Editing a minibinder against a Burkholderiales PH domain-containing protein

The binder covers a broad surface of this PH domain-containing protein from Burkholderiales: a long helical face with exposed hydrophobic side chains, neighbouring strands and loops, and part of an acidic tail. The binder has 84 residues, forming an extended N-terminal loop and three helices. All structures and binding effects here are computed, not measured.

Target sequence: MNLRVAQLLLAGEYICSIRYPVEHEILLDNEEQEEVGQWLSKINMRLARVGDEGAFFMAPSVISAREITQVKTELVKFRDEYGPAVQLLDFIRQTDAGAIGLSPGEYLSLYQLESAVAQSTMLETQLKGLIGVISNAAQRNTNHENLRRLLEHLAKDGYVHLVNKDTSTYQVTGKIDQLYAVLQFLDENKVIPRSEVDDQEGEDEKPDLVDEARRPIDEGDLA

Starting binder: MSKKKSKSDLVSEPEVSEEEDEELYEFGMEMVEWLKEQKKKFGKSYDKKGFKIFLKMFKFFMQEALSLMDSEYREKVMKEIKKL

Each design is compared with the parent, meaning the best design so far. Edits are always to the binder, and target residues are identified as such.

1. With V11L, K49R and A65L, predicted binding comes out stronger than for the starting design. In the loop, L11 keeps valine's contacts with target A48 and R49 and adds L47. On helix 2, K49 has no steady partner, whereas arginine forms a salt bridge with target D208 and a hydrogen bond to the backbone of target K206. L65 extends alanine's contact with target V71 to L75. Longer hydrophobic side chains and a cation beside the acidic tail are all plausible gains, though their shares cannot be separated. This becomes the parent.

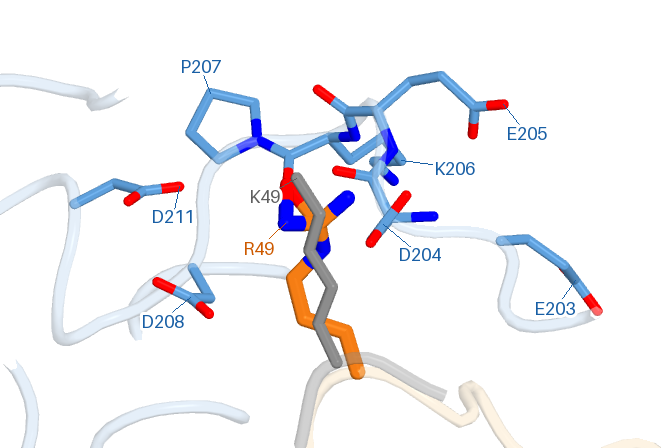
K49R beside target K206, P207 and D208, with the old side chain gray, the new one orange and target residues blue. Here and below, any dashes link polar atoms that lie close in one sampled model; the text counts only contacts that most of the models share.

2. K41E with K48I seems to leave predicted affinity about intact. On helix 1, K41 only grazes target G132 and V133, and glutamate grazes just G132. On helix 2, K48 has no stable contact, while isoleucine meets target Q126. Both positions look peripheral, and the parent stays.

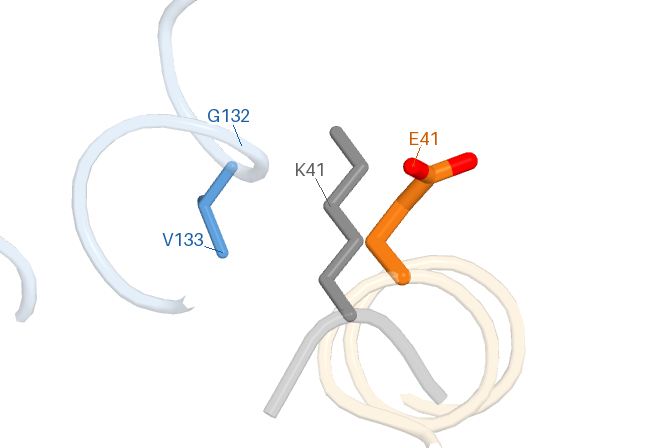
K41E near target G132 and V133.

3. With F54H installed, the design is predicted to be a superior binder. On helix 2, histidine keeps phenylalanine's contacts with target F78, G83 and Q87 and adds a hydrogen bond to Q87. Binder K41 also settles against target V133. A ring that can hydrogen-bond probably suits this partly polar site better than a purely hydrophobic one. F54H is carried forward.

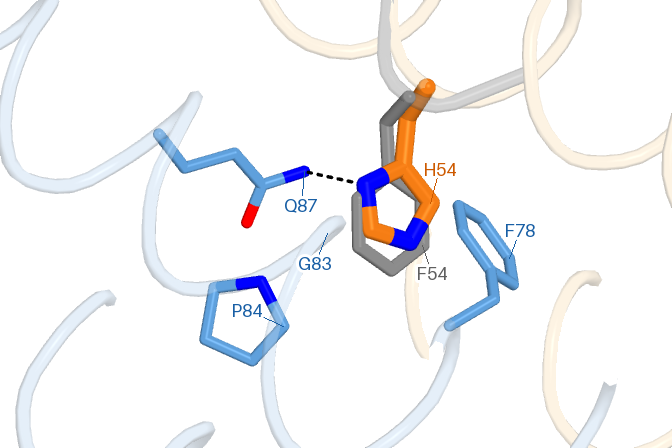
F54H among target F78, G83, P84 and Q87.

4. The E13I, F58H, L68A variant is predicted to be a far worse binder than the parent. The model cannot place it reliably, so only the old contacts are informative. Loop residue E13 merely brushes target R46. On helix 2, F58 rests on target F78, and L68 nestles among target P60, I63, E67 and V71. Weakening these hydrophobic contacts is a likely cause, but no single edit can be blamed. The edits are dropped.

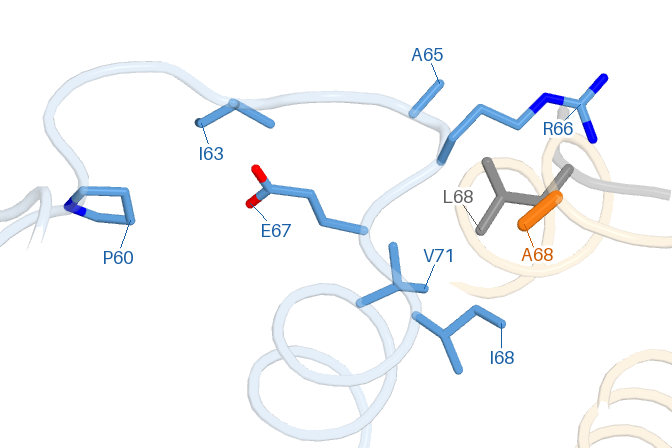
L68A beside target P60, I63, E67 and V71.

5. Predicted affinity after D9T and D47N: improved. Neither loop aspartate has a steady target partner, nor does T9, and N47 only skims target Q126 and L130. Nearby, binder S45 gains contact with target G129 and the backbone of binder G50 hydrogen-bonds to target Q87, although binder H54 leaves target F78. Shedding negative charge may help against an acidic target, but the edited residues' own contacts explain little. Both edits join the parent.

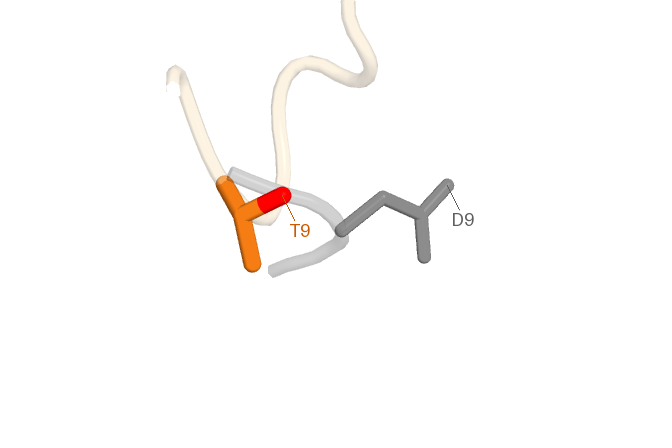
D9T, with no target residue close enough to draw.

6. If the parent is edited by I53E, it is expected to bind less strongly. On helix 2, isoleucine lies against target Q87, D90 and D208, while glutamate touches only V86. The new hydrogen bond from binder G50 also disappears. A carboxylate is probably unwelcome so near the target's aspartates, and I53 stays.

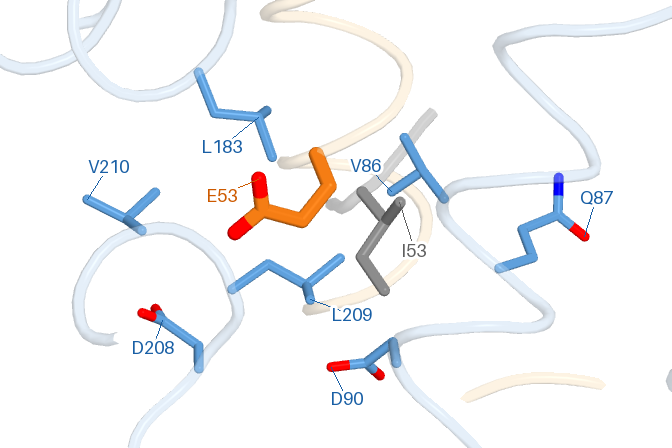
I53E near target V86, Q87, D90 and D208.

7. F58L with Q63L seems to diminish predicted affinity. L58 still meets target F78 and adds R79, but binder W34 loses its own contact with F78. Further along helix 2, Q63 touches target V50 and F57, whereas leucine keeps only V50. Either the lost aromatic ring or the reduced contact at 63 could be responsible. Neither edit is kept.

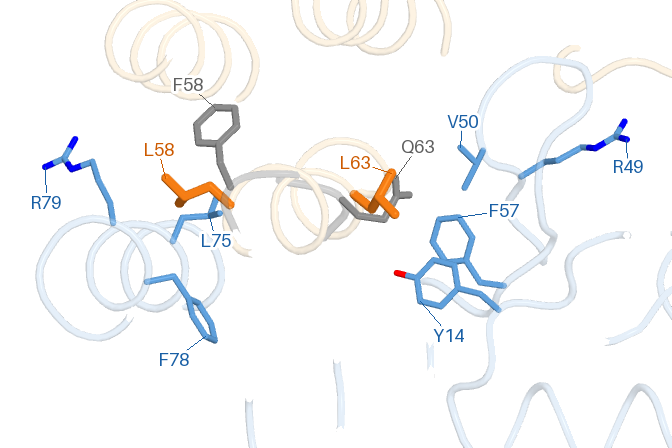
Q63L and F58L with target V50, F57, F78 and R79.

8. With I53Y and F61L, predicted binding comes out far weaker than for the parent. Tyrosine gives up isoleucine's contacts with target Q87 and D90, meets V86 and V210, and hydrogen-bonds to D208 and the L209 backbone. On the same helix, F61 touches target L75, F78 and Y82, and leucine loses Y82. Thinning this aromatic cluster may outweigh the new bonds, or tyrosine may be too bulky. The parent stands.

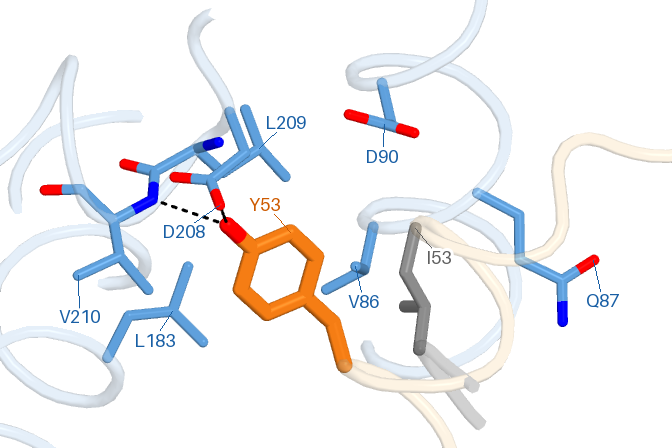
I53Y near target V86, D208, L209 and V210.

9. With E15I and K59Q installed, the design is predicted to be an inferior binder. In the loop, I15 preserves glutamate's backbone hydrogen bonds with target S61 and I63 and its contact with V62, so the contacts show no penalty there. On helix 2, K59 touches target V191 and I192 and hydrogen-bonds to the I192 backbone, while glutamine retains only the I192 contact. That loss may outweigh any relief of repulsion from target R194. Both edits are discarded.

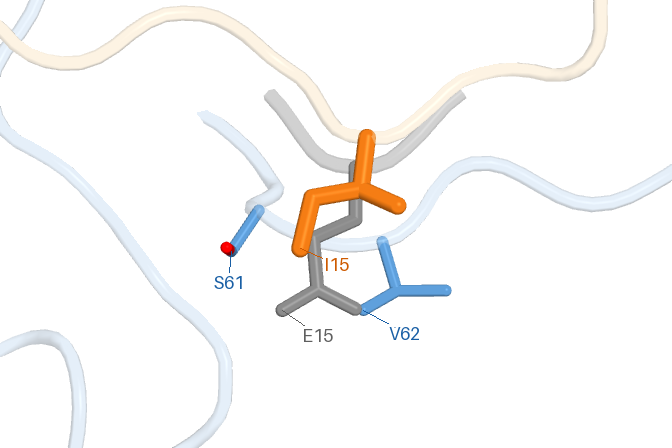
E15I beside target S61 and V62.

10. The L55Y, L65Y variant is predicted to be a worse binder than the parent. On helix 2, L55 just brushes target R194, and Y55 finds no steady partner. Y65 meets target V71 and L75 as leucine does, but the binder shifts, losing the hydrogen bond from its S12 backbone to target R46 and the contact of its F61 with target L75. Tyrosine may be too large at 65, though it is not tested alone. The leucines stay.

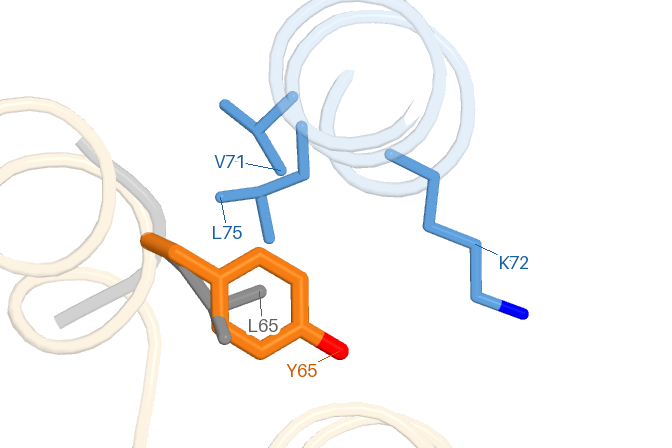
L65Y against target V71, K72 and L75.

11. Predicted affinity after K48E and M57E: sharply reduced. Position 48 has no steady contact with either side chain. M57, on helix 2, sits against target F78, Y82 and V86, whereas glutamate lies among F78, L183 and L186. Putting a charge in such hydrophobic surroundings is the likelier cost, although both edits also make the binder more negative. Neither is carried forward.

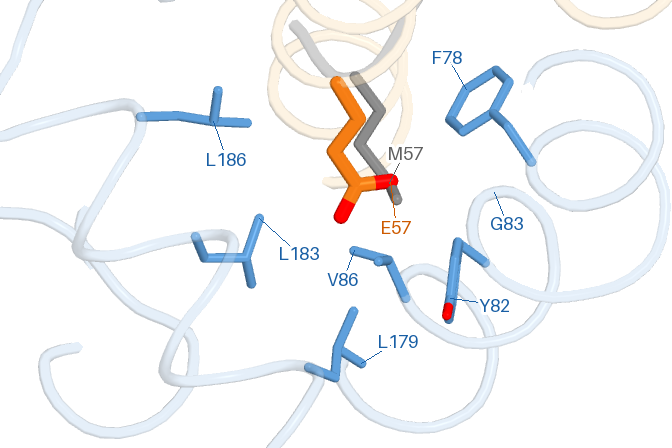
M57E among target F78, Y82, V86, L183 and L186.

12. If the parent is edited by L11E, it is expected to bind far less strongly. Leucine lies across target strand residues L47, A48 and R49, while glutamate holds no steady contact, despite the arginine in that strand. Binder L10 also loses target N30, and binder E15 loses its backbone bond to target I63. L11 appears to be a hydrophobic anchor for the loop, and it stays.

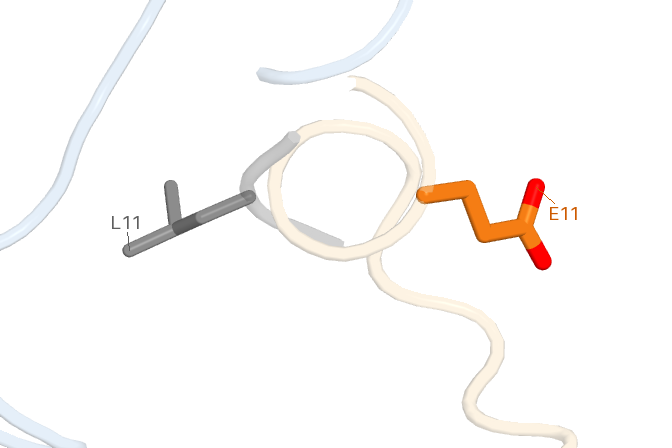
L11E, with the old binder laid onto the new pose and no target residue close enough to draw.

13. Together, M31D, K56N and F60V seem to diminish predicted affinity severely. No trustworthy arrangement of the complex emerges. In the parent, M31 on helix 1 touches target L75 and R79. On helix 2, K56 forms salt bridges with target D208 and D211, and F60 fits against target F185, L186, K190 and V191. Adding a charge beside a leucine, removing the salt bridges or shrinking the ring could each be costly. All are dropped.

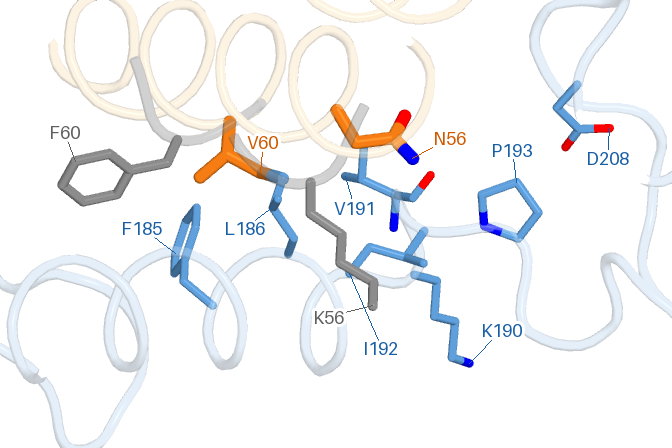
F60V and K56N near target F185, L186, V191 and D208.

14. With F58N, predicted binding comes out far weaker than for the parent. Asparagine loses phenylalanine's contact with target F78 and only grazes R79. Binder W34 and M31 also lose target F78 and L75, respectively. F58 therefore seems to support a hydrophobic cluster spanning helices 1 and 2, consistent with the setbacks in the designs containing histidine or leucine here. F58 stays.

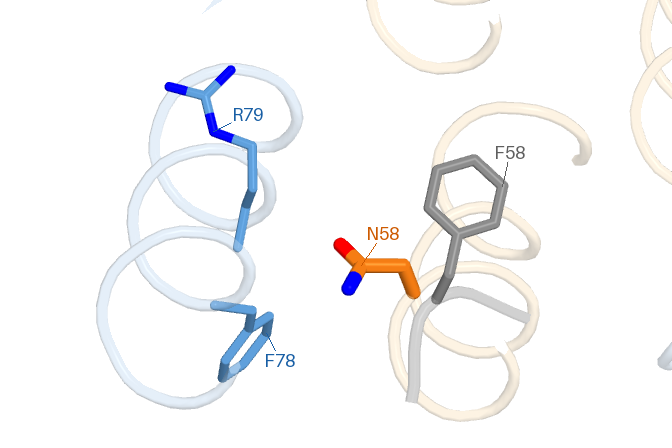
F58N beside target F78 and R79.

15. With E15R installed, the design is predicted to be an inferior binder. E15 makes backbone hydrogen bonds with target S61 and I63 and touches V62, while arginine only skims that stretch. The binder shifts, and its L10, L11 and P14 all lose contacts. Why a side-chain swap disturbs backbone pairing is unclear, especially as isoleucine preserves it. The edit is not kept.

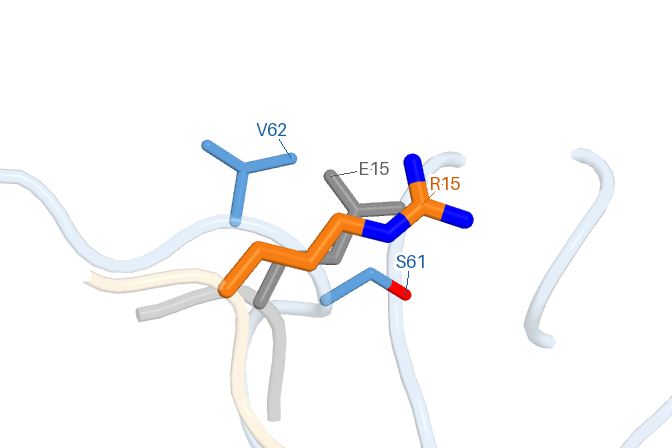
E15R beside target S61 and V62.

The best overall is design 5, carrying D9T, V11L, D47N, K49R, F54H and A65L. It is predicted to bind far better than the start, with a confidently modelled interface.

Final binder: MSKKKSKSTLLSEPEVSEEEDEELYEFGMEMVEWLKEQKKKFGKSYNKRGFKIHLKMFKFFMQELLSLMDSEYREKVMKEIKKL

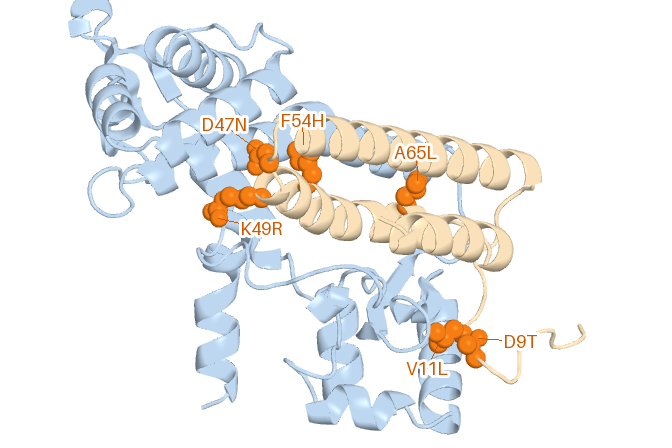
The final complex, with the target pale blue, the binder pale orange and side chains that differ from the start as orange spheres.

The predictions favor a hydrophobic centre on the target's V71, L75, F78 and Y82, covered by binder M31, W34, M57, F58, F61 and L65. On the flanks, they favor binder L11 on the target's L47–R49 strand, L68 beside target P60 and I63, and F60 against target F185 and L186, with E15 retained where the backbones pair. Toward the polar edge, they favor histidine at 54 to bond with target Q87, isoleucine at 53, and the cations R49 and K56 facing target aspartates. Single edits give the firmest support for L11, E15, I53, H54 and F58, while the rest is inferred from contacts and combined edits.

The predictions argue against acidic residues at binder positions 11 and 53, a small polar residue at 58 and arginine at 15. Less certainly, they disfavor a charge at 57, tyrosine at 65 and smaller side chains at 60, 61 and 68.